# Fitting a helical minibinder to ribosomal protein eL14

The surface covered by the binder on large ribosomal subunit protein eL14 was a patch of strands and loops, rich in arginine, with a few exposed hydrophobic side chains. The starting design, a 93-residue minibinder, lay against it mainly through helices 3 and 4.

Target sequence: MTAIEVGRICVKATGREAGKRCVIVDLADKSFVLVTGPKSVTGVRRRRANINHVEPLQDKVEIKRGATDEEVAEALKKLEKQKK

Starting binder: SREPFTERDLRRLRRFLRAFRRALRREGGGPAARRIARDFERLVEEMLDVLDPEGQLRALIELDDMEQELSDREADVFDPVLWRIMDRYLRRN

A model of the two together, with the target as the first chain:
Amino acid sequence: MTAIEVGRICVKATGREAGKRCVIVDLADKSFVLVTGPKSVTGVRRRRANINHVEPLQDKVEIKRGATDEEVAEALKKLEKQKK
Amino acid sequence: SREPFTERDLRRLRRFLRAFRRALRREGGGPAARRIARDFERLVEEMLDVLDPEGQLRALIELDDMEQELSDREADVFDPVLWRIMDRYLRRN
Repeated sequence: MTAIEVGRICVKATGREAGKRCVIVDLADKSFVLVTGPKSVTGVRRRRANINHVEPLQDKVEIKRGATDEEVAEALKKLEKQKK
Repeated sequence: SREPFTERDLRRLRRFLRAFRRALRREGGGPAARRIARDFERLVEEMLDVLDPEGQLRALIELDDMEQELSDREADVFDPVLWRIMDRYLRRN
């Protein structure tokens, strides 16, 4: 349930964004994934991140590969409603 | 693209980063930030162009690590550069 995949919610492990949540939106290659918080929601910038610097969580959202920041924000909002 | 990534290359990347950060401090950002970003990008791309594929990946990993130490203001200028560099040198295959 914690695979590195599109829609996986992660925590940034290192850097100025450490401890903040992000969502994997694309698999760039073996070493990097494309993530976003989005910045307006979690503080994490949309960027390629080293896979070793993100820790996957149990939760995921349903998004398409390459989802926009707005789409990710909406998906996160829906997930929060479902959990509560 | 035949050279491996070495400690000398790592020291060069760190020097490029220091020059980038110094220039941003001196110029204050704004319109000059684009010029500073282009100069940094050119220096990094010239280095990447002589590295073999594994060396290019290693350099990208090091650049990513360096980005994590930047302030938000510095990252606003740096991140678009790294995005373009990765787009050119890190490809899904």

Acidic binder residues met the target's Arg16, Arg45, Arg47 and Arg48, hydrophobic ones covered its Phe32 and Leu34, and a glutamine reached its Thr14 and His53. All structures and binding outcomes here were predicted by computer, and none was measured. Each variant was made from, and compared with, the best design up to that point, called the parent sequence. Edited residues always belong to the binder.

## Helices 4 and 2

Leu90 to Ile, in helix 4, scored level with the parent sequence and was not kept. Leucine had rested on the target's Asp29 and Phe32, whereas isoleucine leaned on its Arg48. Binder Leu60 also picked up contact with that phenylalanine, so one set of packing contacts may simply have been traded for another.

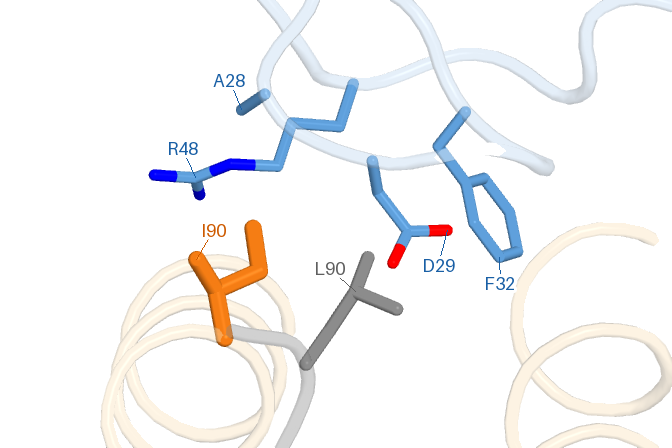
Leu90 to Ile near the target's Asp29, Phe32 and Arg48, with the old side chain gray, the new one orange and target residues blue. Here and below, any dashes link polar atoms that lie close in one sampled model; a bond that most other predictions lack is treated as absent in the text.

Asp76 to Lys, also in helix 4, was disfavored by the calculation. The aspartate had formed a salt bridge with the target's Arg45, and lysine found no lasting partner. Reversing the charge removed an attraction and probably added repulsion from the arginine, so Asp76 stayed.

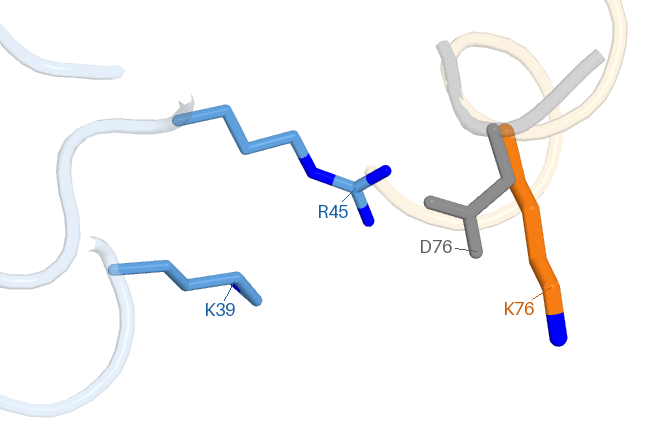
Asp76 to Lys, with the target's Lys39 and Arg45.

Met47 to Arg, in helix 2, made no real difference to the prediction and was dropped. Neither side chain held a steady contact with the target. Binder Leu57 settled against the target's Ser31 and Phe32 in this model, without apparent benefit.

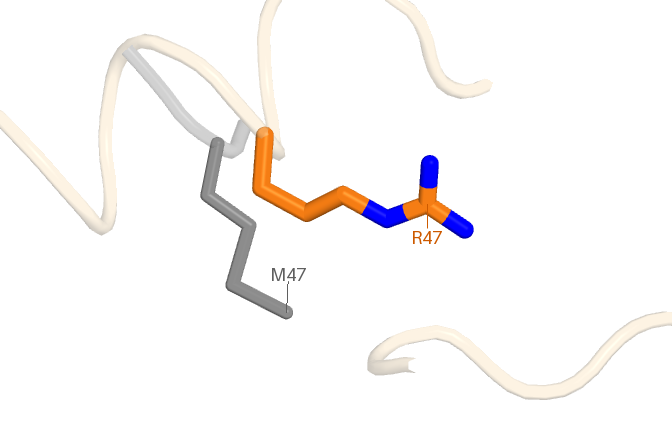
Met47 to Arg, with no target residue near enough to draw.

Back in helix 4, Ala75 to Ile came out behind in the prediction and was discarded. Alanine had only grazed the target's Arg16 and Arg45, while isoleucine packed against Arg45. Despite new contacts elsewhere, binder Asp79 lost its salt bridge to target Arg16, and binder Leu90 left target Phe32. The added bulk may have disturbed how the helix sat.

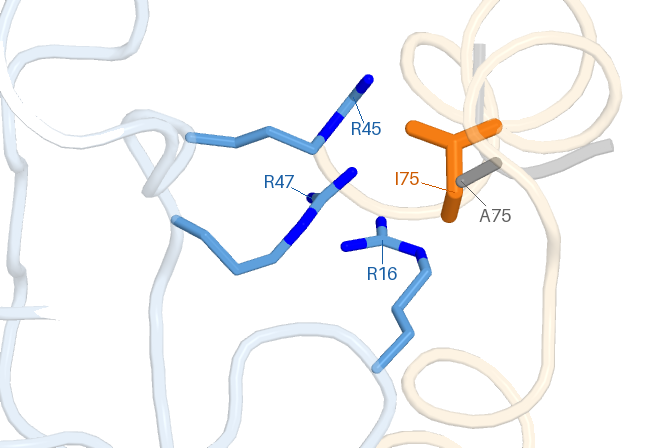
Ala75 to Ile beside the target's Arg16, Arg45 and Arg47.

## Helix 3 and the loop after it

Leu57 to His, in helix 3, gave a predicted gain. Leucine had merely brushed the target's Asp29, Ser31 and Phe32. Histidine hydrogen-bonded to Asp29 and lay against Lys30 in the same target loop, and binder Leu60 and Gln68 added packing. A ring able to donate a hydrogen bond plausibly suited this charged loop better than a hydrocarbon did. This variant became the parent sequence.

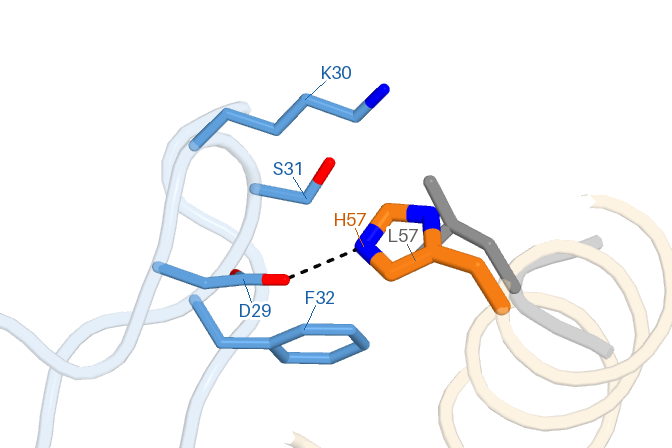
Leu57 to His at the target's Asp29, Lys30, Ser31 and Phe32.

Ser71 to Thr, in the loop between helices 3 and 4, left the prediction essentially unchanged. Both small hydroxyl side chains made only glancing contact with the target's Arg16, and the extra methyl group found nothing new to do. Serine was retained.

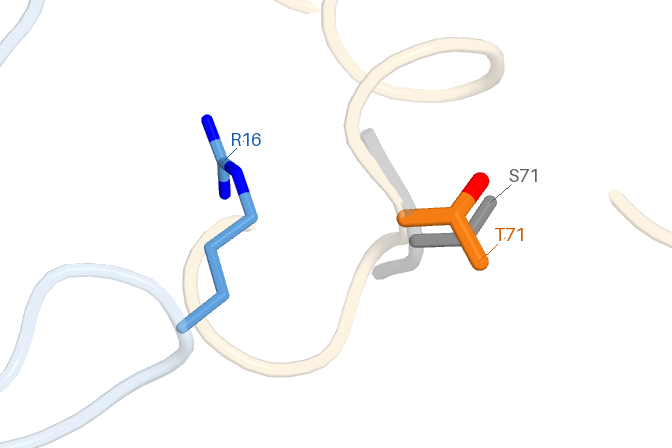
Ser71 to Thr near the target's Arg16.

## The central interface and its rim

Trp83 to Met, in helix 4, scored far below the parent sequence. Tryptophan had spread across the target's Leu34, Arg47 and Arg48, but methionine reached only Arg48, and binder His57 and Leu60 lost packing too. A broad indole ring can cover both a leucine and the aliphatic stems of arginines, which a thin, flexible chain apparently could not. The tryptophan stayed.

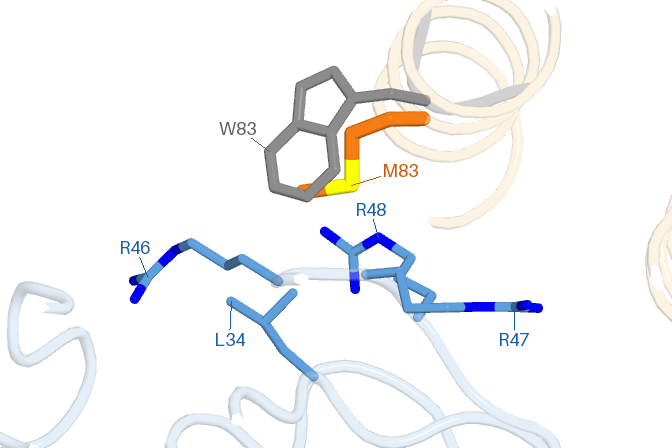
Trp83 to Met among the target's Leu34, Arg46, Arg47 and Arg48.

Asp79 to Thr, a turn earlier in that helix, brought a large predicted loss and was rejected. Aspartate had bridged the target's Arg16 and Arg45, whereas neutral threonine held neither. Contacts shifted widely: binder His57 let go of its loop and binder Asp64 lost its salt bridge to target Arg47. New polar contacts elsewhere did not compensate, suggesting that this carboxylate helped to position the whole binder.

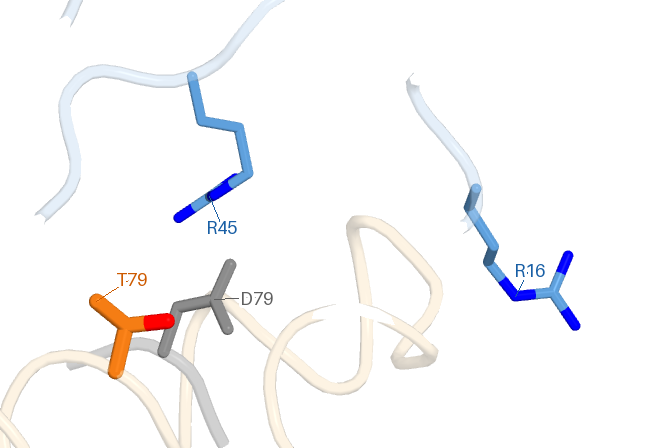
Asp79 to Thr, with the target's Arg16 and Arg45.

Gln68 to Lys in helix 3, paired with Asp76 to Val in helix 4, was strongly disfavored by the calculation. Glutamine had hydrogen-bonded to the target's Thr14 and His53, which lysine scarcely reached, and valine gave up the salt bridge to target Arg45. Both edits made the binder more positive against a basic surface. Their shares of the loss could not be separated, and neither was kept.

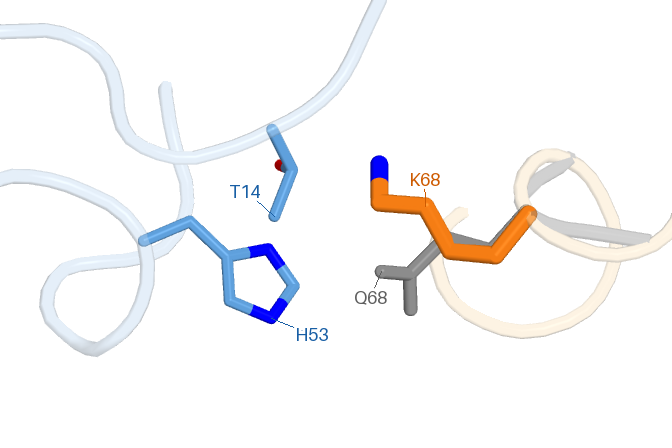
Gln68 to Lys near the target's Thr14 and His53, with the old binder laid onto the new pose.

Arg91 to Ser, in the binder's C-terminal tail, scored about the same as the parent sequence, which stood. Arginine had only skimmed the target's Asp29, and serine made no steady contact. The opposite charges had never formed a stable salt bridge, so there was probably little to lose.

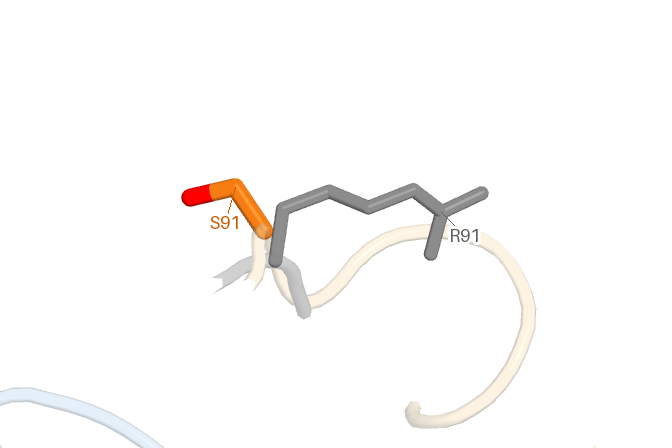
Arg91 to Ser, with no target residue within drawing range.

His57 to Trp together with Ala75 to Tyr came out far behind in the prediction. Tryptophan lay on the target's Ser31, abandoning histidine's hydrogen bond to target Asp29. Alanine's backbone hydrogen bond to target Arg45 gave way to a tyrosine that packed on target Arg16 and hydrogen-bonded to target Arg47. Meanwhile, binder Glu67 lost its hold on that same Arg16. Crowding at position 75 would fit the earlier isoleucine result, but either edit could have been responsible, and both were dropped.

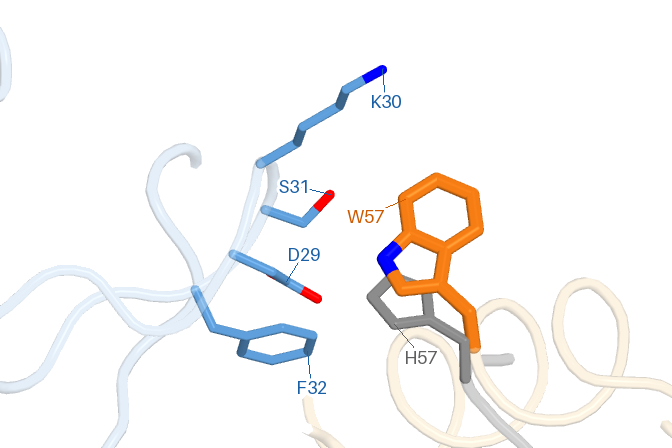
His57 to Trp at the target's Asp29, Lys30, Ser31 and Phe32.

Asp87 to Tyr, in helix 4, was expected to hurt binding badly and was not adopted. The aspartate had formed a salt bridge with the target's Arg48. With tyrosine, the model could not place the binder with confidence, so the new contacts were unknown. Losing the charge and adding a bulky ring were both plausible causes.

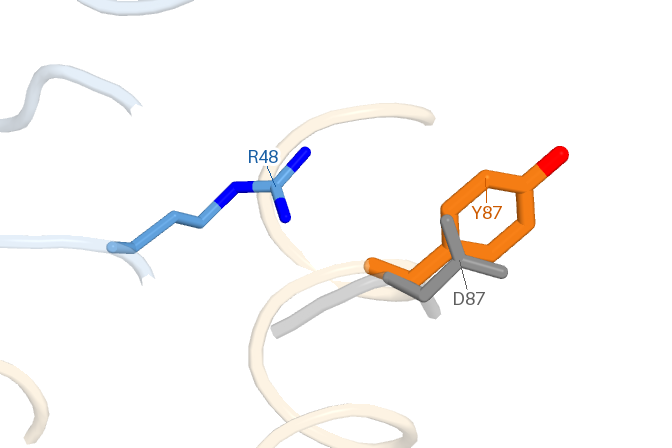
Asp87 to Tyr, with the target's Arg48.

Arg91 to Lys registered neither a gain nor a loss in the prediction, and arginine remained. Like serine, lysine did not keep even the faint contact with the target's Asp29. With or without a positive charge, this tail position seemed to matter little.

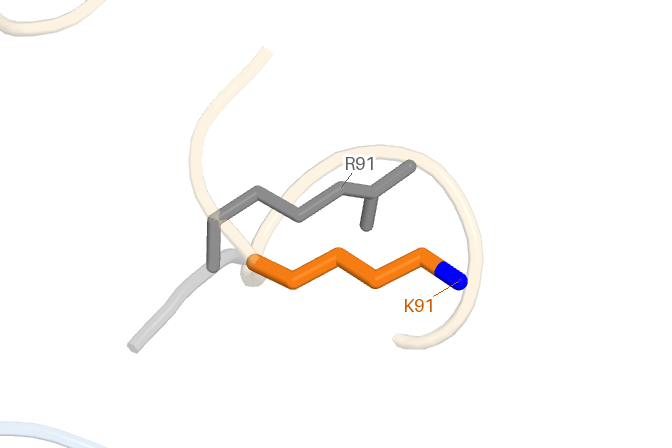
Arg91 to Lys, with no target residue close enough to show.

## The end of helix 3 and its neighbors

Glu67 to Asp in helix 3, combined with Leu70 to Trp in the following loop, produced a large predicted loss. Glutamate had made salt bridges to the target's Arg16 and Arg47, and the shorter aspartate kept only the latter. Position 70 went from a fleeting touch to a backbone hydrogen bond with target Arg16, though leucine had managed that in other variants. Binder Asp79 also lost its bridge to that arginine. Shorter reach was a reasonable suspect, but the new ring could not be excluded, and the pair was discarded.

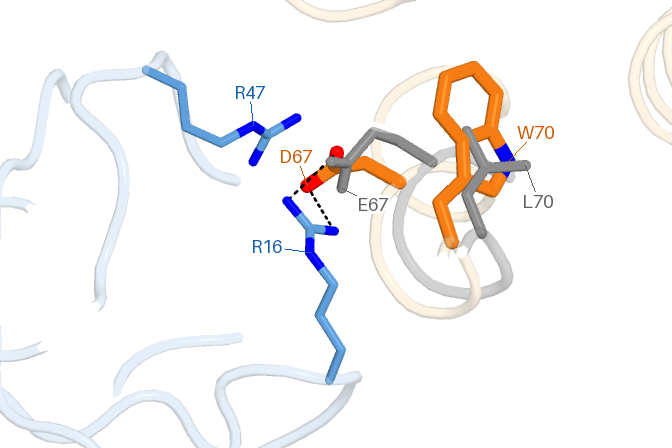
Glu67 to Asp and Leu70 to Trp, with the target's Arg16 and Arg47.

Glu69 to Tyr, in helix 3, was favored by the calculation. Glutamate had lacked a steady partner, while tyrosine packed on the target's Gly15, where the absence of a side chain leaves backbone open to a flat ring. Binder Gln68 and Leu70 gained backbone hydrogen bonds to target Arg16, although binder Asp79 lost its salt bridge there. The ring may have helped seat this segment against the target loop. It was carried into the new parent sequence.

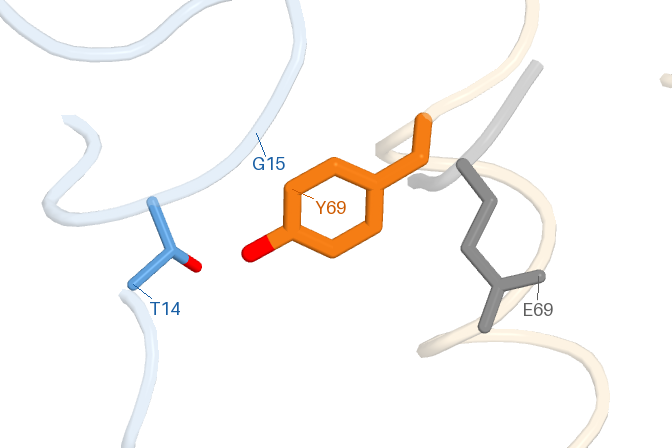
Glu69 to Tyr beside the target's Thr14 and Gly15.

Next door, Gln68 to Glu tied with the parent sequence in the prediction and was not taken forward from this variant. Glutamate, nearly identical in shape, preserved the hydrogen bonds to the target's Thr14, His53 and Arg16 backbone, and added a salt bridge to its Lys12. The contacts did not explain why that brought no gain.

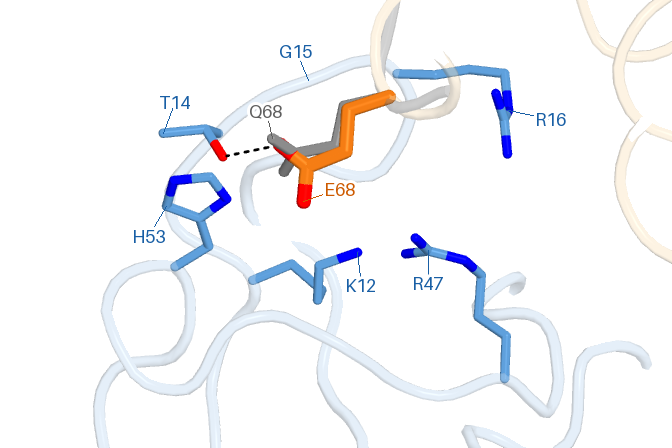
Gln68 to Glu among the target's Lys12, Thr14, Arg16 and His53.

Across in helix 4, Met86 to Phe was expected neither to help nor to hurt, so methionine stayed. Both side chains packed against the target's Phe32 and Arg48. Hydrophobic cover seemed sufficient here, with no evident reward for an aromatic ring.

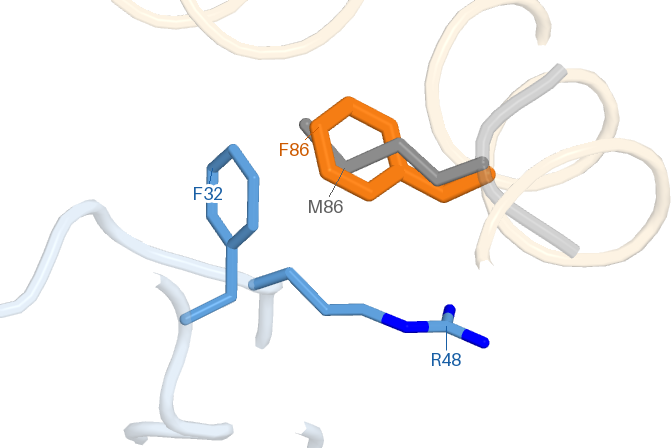
Met86 to Phe against the target's Phe32 and Arg48.

Asp64 to Asn with Gln68 to Glu, both in helix 3, scored above the parent sequence, and both were kept. Asparagine still packed on the target's Phe32 but replaced the salt bridge to its Arg47 with a hydrogen bond. Glutamate preserved glutamine's contacts, this time without the bridge to target Lys12. Binder Ile61 gained packing on target Ser31 and binder Asp65 hydrogen-bonded to target Asn50, while binder Leu60 and Trp83 each lost some packing.

Since Gln68 to Glu had been neutral alone, the gain pointed to Asn64, either by itself or through the pairing. A neutral amide may have been easier to accommodate beside a phenylalanine, or moving the charge along the helix may have helped.

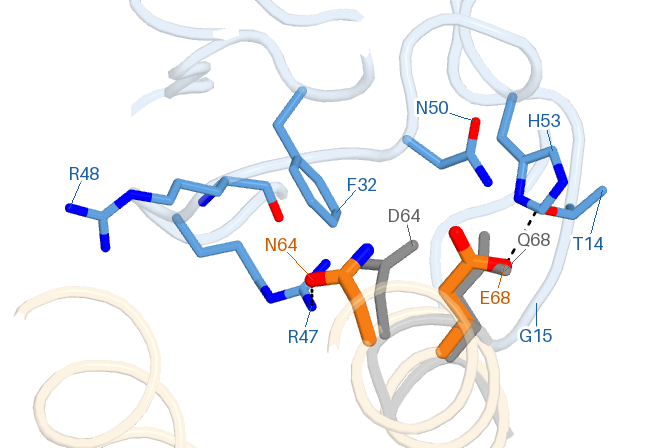
Asp64 to Asn and Gln68 to Glu, with the target's Thr14, Phe32, Arg47, Asn50 and His53.

## The whole interface

That last variant was the best overall, carrying Leu57 to His, Asp64 to Asn, Gln68 to Glu and Glu69 to Tyr. It scored far above the starting design, and its interface was predicted with confidence.

Final binder: SREPFTERDLRRLRRFLRAFRRALRREGGGPAARRIARDFERLVEEMLDVLDPEGQHRALIELNDMEEYLSDREADVFDPVLWRIMDRYLRRN

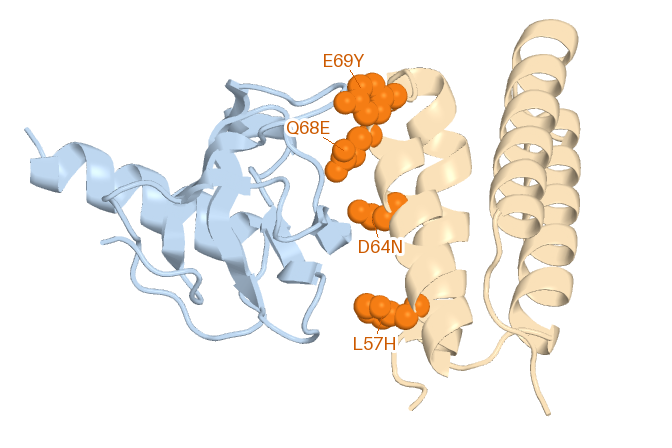
The final complex, with the target pale blue, the binder pale orange and side chains that differ from the start as orange spheres.

The predictions favored a binder whose helix 4 presented Asp76 and Asp79 to the target's Arg45, Asp87 to its Arg48, and the broad ring of Trp83 to its Leu34 and Arg47. Hydrophobic cover from binder Ile61, Met86 and Leu90 completed the fit around target Phe32, with some latitude at 86 and 90.

Along helix 3, they favored a hydrogen-bonding His57 at target Asp29, a tyrosine at 69 over target Gly15, and glutamine or glutamate at 68 for target Thr14 and His53. Asn64 was preferred in the company of Glu68. The long Glu67 spanned target Arg16 and Arg47, although its shortening was only tested with another edit.

The calculations argued against removing those helix 4 carboxylates, putting lysine among the target's arginines, shrinking Trp83 or enlarging Ala75. Binder positions 47, 71 and 91 were indifferent to the edits tried. The predicted gains all came from helix 3, while the acidic and aromatic face of helix 4 was best left intact.